# A nanobody against a Sphingobacterium 2Fe-2S protein

This site on a 2Fe-2S iron-sulfur cluster-binding protein from Sphingobacterium posed a mixed chemical problem. An acidic helix lay between loops rich in nonpolar residues, so a binder had to cover greasy surface without stripping water from charged groups and leaving them unpartnered.

Target sequence: MELINYKKVNIEVIDRDGSQKKNTIEINTEDNLMEVLKKSNYDMRATCGGMGLCADCHCEILSGFNNFPALTDQECETLDTLPMIFPKSRLACQIRTGIYLSNIKIRLINLL

Starting nanobody: EVQLVESGGGLVQAGGSLRLSCVASGITSRLLLVAWYRQPPGNERDWVATIGTRQTSYADSVKGRFTVSRDNAKNTLYLQMNSLEPEDTATYYCWDMQRDIWGQGTLVTVSS

Computed backbone of the complex, before any changes:
Amino acid sequence: MELINYKKVNIEVIDRDGSQKKNTIEINTEDNLMEVLKKSNYDMRATCGGMGLCADCHCEILSGFNNFPALTDQECETLDTLPMIFPKSRLACQIRTGIYLSNIKIRLINLL
Amino acid sequence: EVQLVESGGGLVQAGGSLRLSCVASGITSRLLLVAWYRQPPGNERDWVATIGTRQTSYADSVKGRFTVSRDNAKNTLYLQMNSLEPEDTATYYCWDMQRDIWGQGTLVTVSS
Repeated sequence: MELINYKKVNIEVIDRDGSQKKNTIEINTEDNLMEVLKKSNYDMRATCGGMGLCADCHCEILSGFNNFPALTDQECETLDTLPMIFPKSRLACQIRTGIYLSNIKIRLINLL
Repeated sequence: EVQLVESGGGLVQAGGSLRLSCVASGITSRLLLVAWYRQPPGNERDWVATIGTRQTSYADSVKGRFTVSRDNAKNTLYLQMNSLEPEDTATYYCWDMQRDIWGQGTLVTVSS
């Protein structure tokens, strides 16, 4: 019997109602940040499917944004469709899980 | 290499207006997500506004007074500042969000 070997990190999430909670998430090669937020029971309305079209994916990185992947042309085009963005706005579906997520603080953005 | 150069700063009396320019060089014409920031004397840089090709976003402190626009044929972004207050005194910078490139800044001084 082999032990299942997972890496886990903690992230802080401010939900759309203003509530704040520390979450333990698993790092693996199959998930992006949107998917781990769904697994943590956040409302990520999955019309996006990870294609970079999710309005529900929009979040703001409040701290811990060092070593985040650079914005691609596609992510920029999708952010450009939103009625409001912030300088540290990202699409959670475009952020693969990794150790750089450890101790970040994010805010989920209202879609209305 | 991409460069951003701000201009149009100067001394203006409270209630006055200024129009700042940010000229991009070293790029082919493309969609840009560009933010305006300002740094008051002795303080950190504060976000002012963001402009893409389809959206604009403003900090609450400047909403209704400042307007961002762009002229893609000239690779130039503008910040129209109206109803200026002494608290708007700062060095104003443009920032290319995708490429993480800053201009050198242009000083705006608003006297009472």

Residues are numbered sequentially along each chain, not by an antibody scheme, and CDR1 to CDR3 are the nanobody's binding loops. All structures and outcomes here were computer predictions of binding, not measurements.

## Gln55Arg

In the starting binder, Gln55 of CDR2 rested against the target's Asp80 and Ile85. Changing it to arginine was predicted to destabilize the complex greatly. No reliable bound structure emerged, so contacts could not explain why a positive charge near an acid fared so poorly.

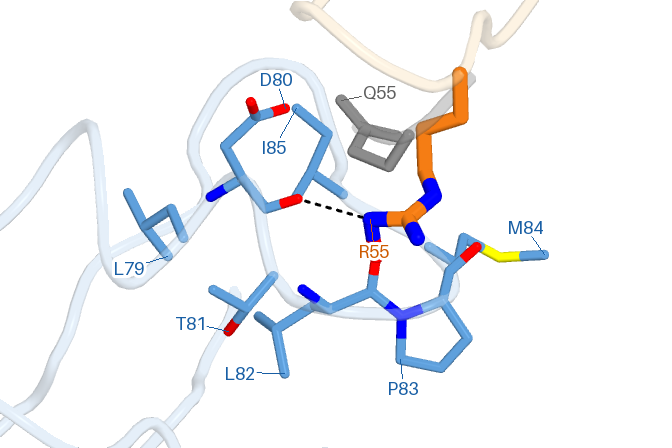
Gln55Arg near target Asp80 and Ile85, with the old side chain gray, the new one orange and target residues blue. Only one of the repeated predictions is pictured each time, with dashes for its possible hydrogen bonds; the discussion ignores those that don't recur across predictions.

## Gly52Lys in the starting design

Gly52, a CDR2 residue that only grazed target Asp80, became lysine. The predicted result was a severe destabilization, and the starting design stayed in place. The binder could not be positioned with confidence; perhaps a long side chain did not fit where glycine had none.

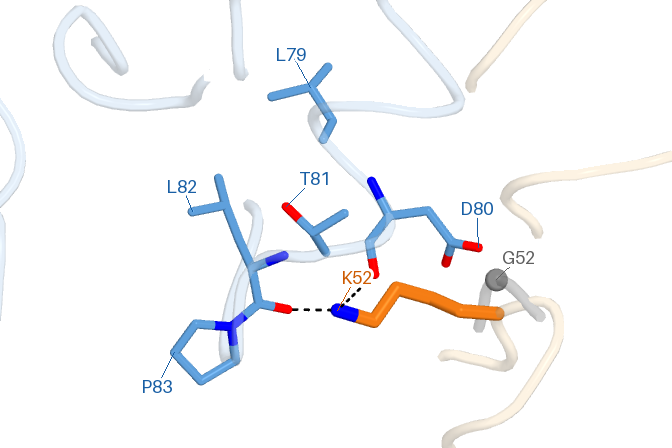
Gly52Lys beside target Leu79, Asp80 and Leu82.

## Arg54Lys and Asp100Phe

This variant put lysine at CDR2's Arg54, which had a salt bridge and a backbone hydrogen bond to target Asp80, and phenylalanine at CDR3's Asp100, which had no lasting contact. The pair was predicted to stabilize the complex, giving a new best design so far.

Lys54 kept the backbone bond but not the salt bridge. Phe100 lay against target Phe65, Asn66 and the stretch from Phe68 to Leu71, while some framework contacts, including binder Tyr37 with target Pro87, disappeared. An aromatic ring covering a largely nonpolar patch was a plausible source of the gain, although neither change was tested alone.

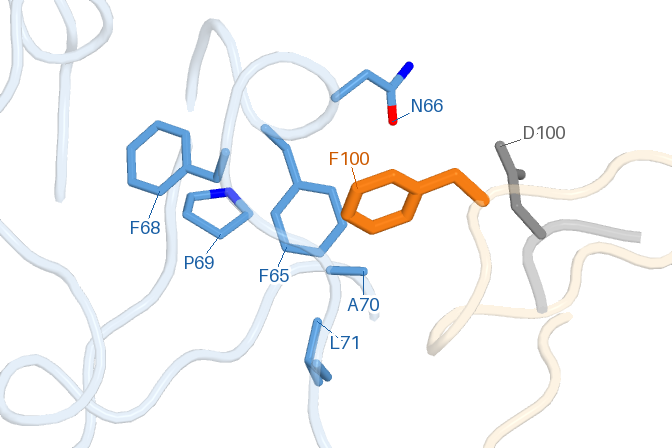
Asp100Phe with target Phe65, Asn66 and Phe68 through Leu71.

## Gln98Leu

Leucine replaced Gln98 of CDR3, which touched target Leu71 and Cys76 and hydrogen-bonded to Asp73 and the Leu71 backbone. This single change was predicted to destabilize the complex sharply, leaving no trustworthy binding arrangement. Leucine is similar in size but has no side-chain amide, so the lost hydrogen bonds were the likely cause.

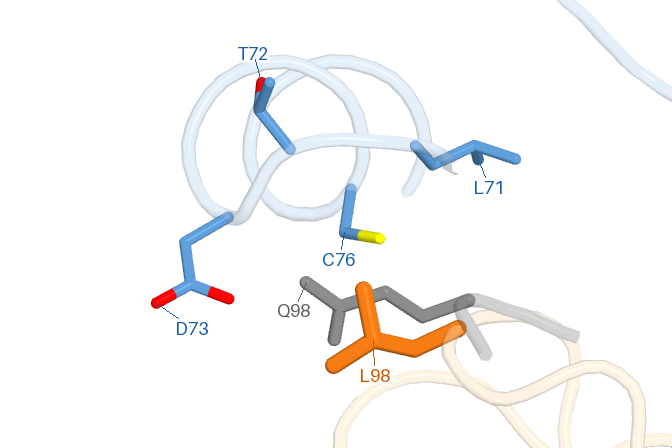
Gln98Leu near target Leu71, Asp73 and Cys76.

## Leu32Thr

In CDR1, Leu32 leaned on Asp73 and Cys76 of the target helix. With threonine there, predicted stability was about the same, and the change was not kept. Thr32 reached only Cys76, and binder Tyr37 regained target Pro87. Leucine's extra reach apparently mattered little.

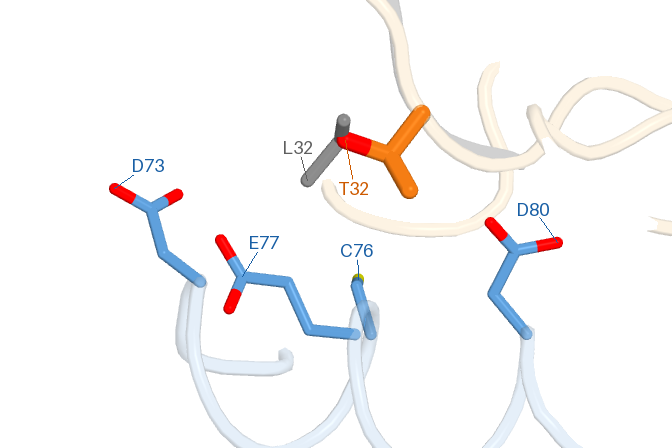
Leu32Thr beside target Asp73 and Cys76.

## Thr50Leu and Gly52Leu

Two CDR2 residues became leucine: Thr50, which contacted target Ile85, and Gly52, which skimmed Asp80 and Ile85. Together they were predicted to destabilize the complex.

Both leucines met Ile85, and Leu52 also met Asp80. However, binder Leu33, Gln55 and Phe100 lost touch with target Leu79, Ile85 and Pro69, respectively. Bulk at either position may have nudged the binder out of place.

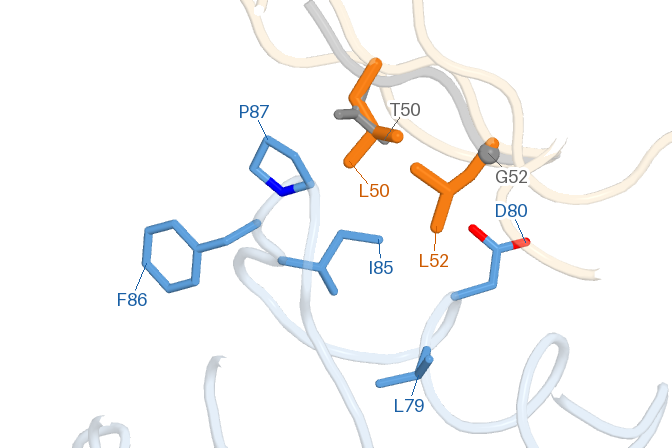
Thr50Leu and Gly52Leu with target Leu79, Asp80 and Ile85.

## Gly52Lys in the design carrying Lys54 and Phe100

Lysine again replaced Gly52, which now lay just within reach of target Asp80 and Ile85. A large destabilization was predicted.

This time there was a structure to read. Lys52 touched both residues and hydrogen-bonded to the backbone of target Asp80 and Leu82, but binder Lys54 lost its hold on Asp80, including the backbone bond, and Leu32 left target Asp73. The new bonds seemed to come at the expense of a better overall fit.

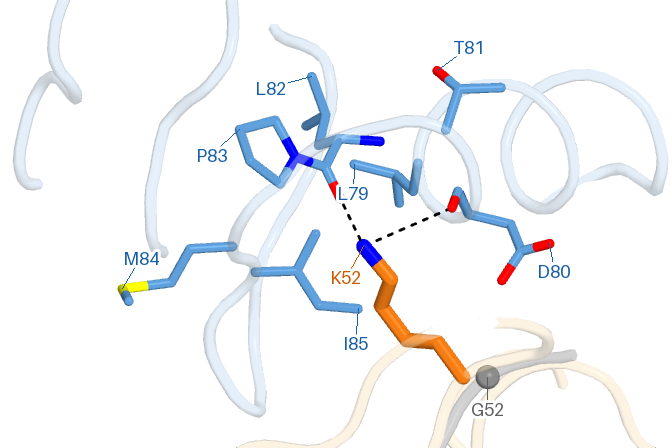
Gly52Lys among target Asp80, Leu82 and Ile85.

## Ser57Asp and Trp95Lys

Ser57 of CDR2, hydrogen-bonded to the backbone of target Ile85, became aspartate, while Trp95 of CDR3, lying against target Phe65, became lysine. The combination was predicted to destabilize the complex.

Asp57 retained the bond. Lys95 hydrogen-bonded to target Asn66 instead of covering Phe65, and binder Thr50 lost Ile85. Giving up an aromatic contact or placing charges beside nonpolar surface could each have been responsible.

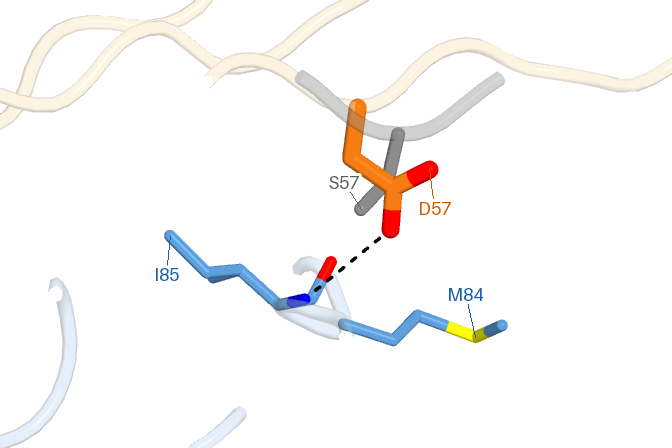
Ser57Asp next to target Met84 and Ile85.

## Leu32Asn and Met97Leu

Asparagine took the place of Leu32, a neighbor of target Asp73 and Cys76, and leucine replaced CDR3's Met97, which contacted target Pro87 and Ser89. The modelled complex was strongly destabilized.

Asn32 kept Cys76 and hydrogen-bonded to Asp73, but Leu97 only brushed target Leu71 and Pro87, and binder Leu33 lost Leu79. Branched leucine may have fitted the proline less well than flexible methionine, though the asparagine could have shared the blame.

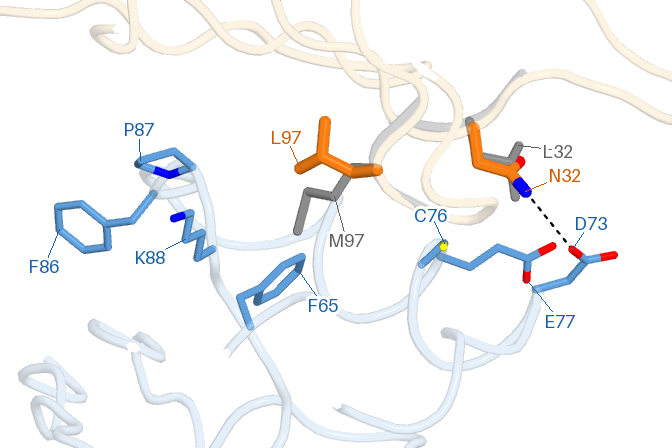
Met97Leu and Leu32Asn with target Asp73, Cys76 and Pro87.

## Leu32Pro

Here Leu32, with its contacts to target Asp73 and Cys76, became proline. The prediction hardly moved, so leucine stayed. Pro32 made no persistent contact with the target, which suggested that this position contributed little even when it touched the helix.

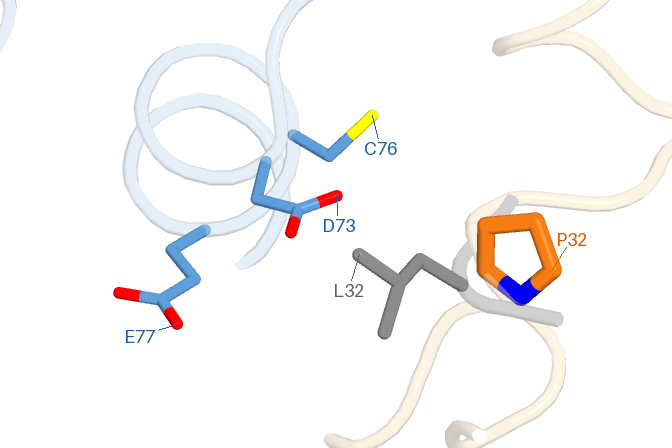
Leu32Pro near target Asp73, Cys76 and Glu77.

## Ser57Phe and Gln98Leu

Phenylalanine replaced Ser57, which bonded to the target's Ile85 backbone, and leucine replaced Gln98, which bonded to target Asp73 and the Leu71 backbone. These changes were predicted to destabilize the complex severely, and no dependable structure resulted. Gln98Leu had done as much alone, so the variant revealed little about phenylalanine at position 57.

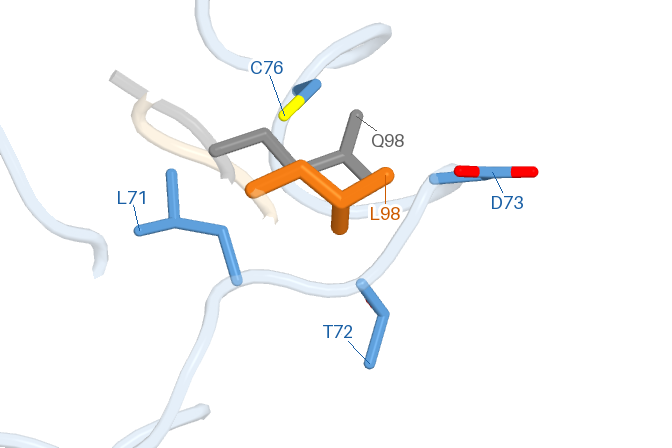
Gln98Leu with target Leu71, Thr72, Asp73 and Cys76.

## Thr53Pro

Thr53 of CDR2 hydrogen-bonded to target Asp80 through both backbone and side chain. Substituting proline left the predicted stability essentially unchanged and was not carried forward.

Pro53 lost both bonds but still sat against Asp80. Binder Gln55 gained contact with that aspartate, and Tyr37 with target Pro87. These contacts, or a stiffer loop, may have offset the loss.

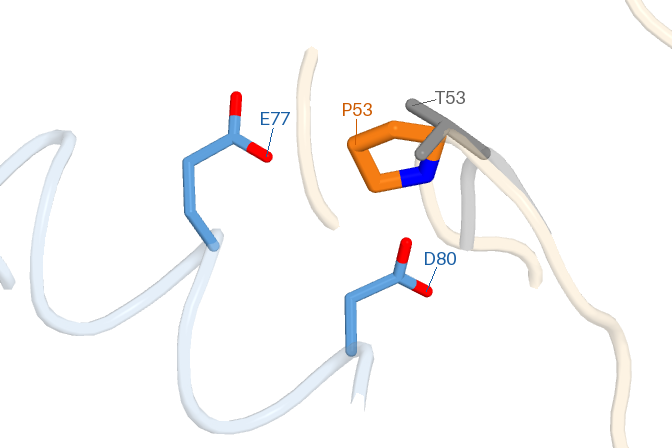
Thr53Pro beside target Glu77 and Asp80.

## Lys54Asn

Lys54, which touched target Asp80 and bonded to it through the backbone, became asparagine. The change was predicted to be about neutral, and lysine remained. Asn54 preserved those interactions and added a side-chain hydrogen bond to Asp80. That bond may merely have replaced one to water, and a positive charge seemed unnecessary here.

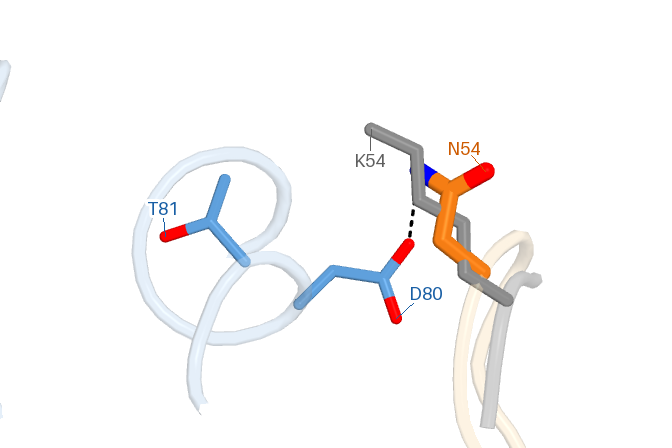
Lys54Asn next to target Asp80 and Thr81.

## Leu32Lys and Thr53Gly

This variant exchanged Leu32, against target Asp73 and Cys76, for lysine, and Thr53, bonded to target Asp80, for glycine. It was predicted neither to stabilize nor to destabilize the complex appreciably, and was set aside.

Lys32 kept leucine's contacts and formed a salt bridge with target Glu77, while Gly53 retained only the backbone bond. Exposed salt bridges often yield little, although opposing effects of the two changes could also have cancelled.

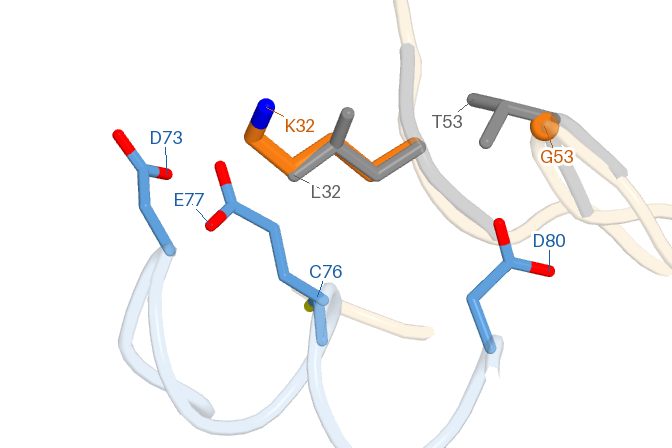
Leu32Lys and Thr53Gly with target Asp73, Cys76, Glu77 and Asp80.

## Thr53Asn and Gln55Ile

Thr53, with its bonds to target Asp80, became asparagine. Isoleucine replaced Gln55, which by now touched target Ile85 and hydrogen-bonded to the backbone of Asp80 and Leu82. The modelled complex was stabilized, and both changes entered the best design so far.

Asn53 and Ile55 each bonded to Asp80 through their backbones, and the isoleucine side chain nestled against target Asp80, Met84 and Ile85. The loop plausibly benefited from satisfying the acid with its main chain while covering nonpolar neighbors, but the two contributions were not separated.

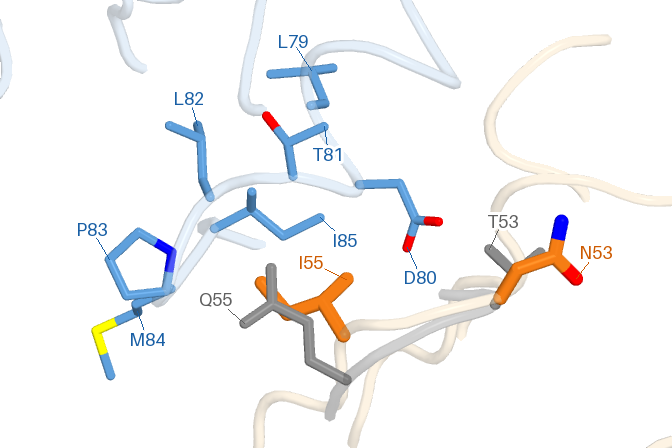
Gln55Ile and Thr53Asn near target Asp80, Met84 and Ile85.

## Gly52His and Ile55Tyr

Histidine replaced Gly52, in faint contact with target Asp80, and tyrosine replaced Ile55, which met Asp80, Met84 and Ile85. The pair was predicted to destabilize the complex greatly, with no credible placement of the binder. Crowding at position 52 would fit the earlier variants there, although the tyrosine might also have been too large.

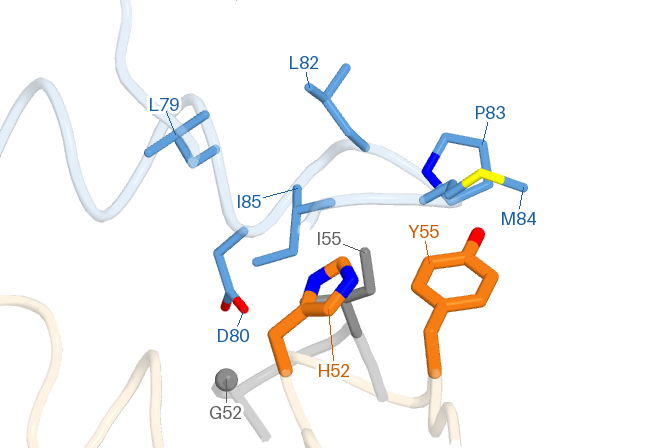
Ile55Tyr and Gly52His among target Asp80, Met84 and Ile85.

## Ser57Gln

Ser57, whose hold on the target was a hydrogen bond to the Ile85 backbone, became glutamine. This change was predicted to stabilize the complex and was kept.

Gln57 preserved the bond and also lay along target Met84 and Ile85. Binder Tyr37 and Trp95 gained contact with target Pro87, while Met97 lost Ser89. The longer side chain probably helped by covering nonpolar surface while still offering a polar tip.

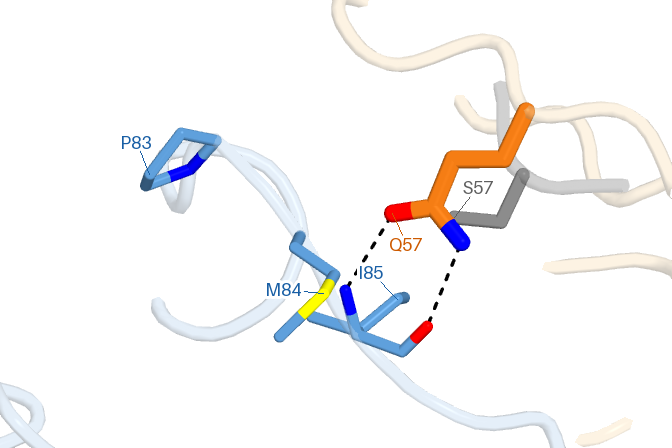
Ser57Gln beside target Pro83, Met84 and Ile85.

## Thr53Asn, Arg54Lys, Gln55Ile, Ser57Gln and Asp100Phe together

The best design overall carried these five changes. Its complex was predicted to be far more stable than the starting one, and its interface was modelled with confidence.

Final nanobody: EVQLVESGGGLVQAGGSLRLSCVASGITSRLLLVAWYRQPPGNERDWVATIGNKITQYADSVKGRFTVSRDNAKNTLYLQMNSLEPEDTATYYCWDMQRFIWGQGTLVTVSS

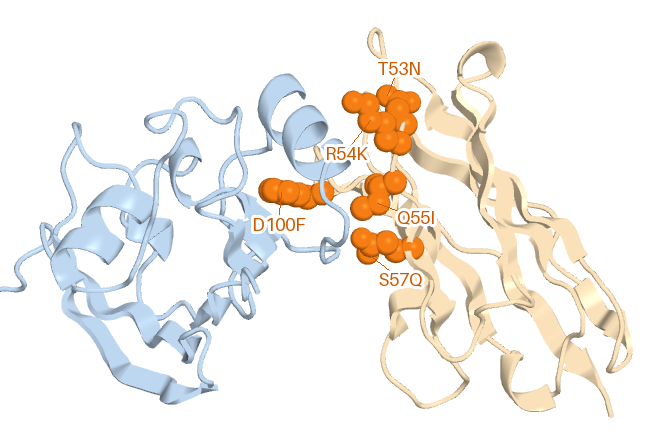
The final complex, with the target pale blue, the binder pale orange and the changed side chains as orange spheres.

## What this target wanted from a binder

In CDR3, the predictions favored glutamine at 98, bonding to target Asp73 and the Leu71 backbone, surrounded by nonpolar side chains. Phe100 covered the target's Phe65 and Pro69 through Leu71, while Trp95 and Met97 met Pro87, though the evidence for these three came from paired changes. Binder Leu33 on the helix, and framework Tyr37 and Trp47 on target Pro87, also formed part of the interface but were never varied.

In CDR2, the favored design held target Asp80 with backbone hydrogen bonds from positions 53 to 55. It covered target Met84 and Ile85 with a compact nonpolar side chain at 55 and a long, neutral, polar one at 57. Binder positions 32, 53 and 54 tolerated varied chemistry, and variants adding a salt bridge or hydrogen bond there showed no clear gain.

The predictions argued against leucine at 98, arginine at 55 and, less directly, new charges at 57 and 95 or leucine at 97. They also favored keeping glycine at 52, since every variant with a larger residue there fared worse, even when it made new contacts.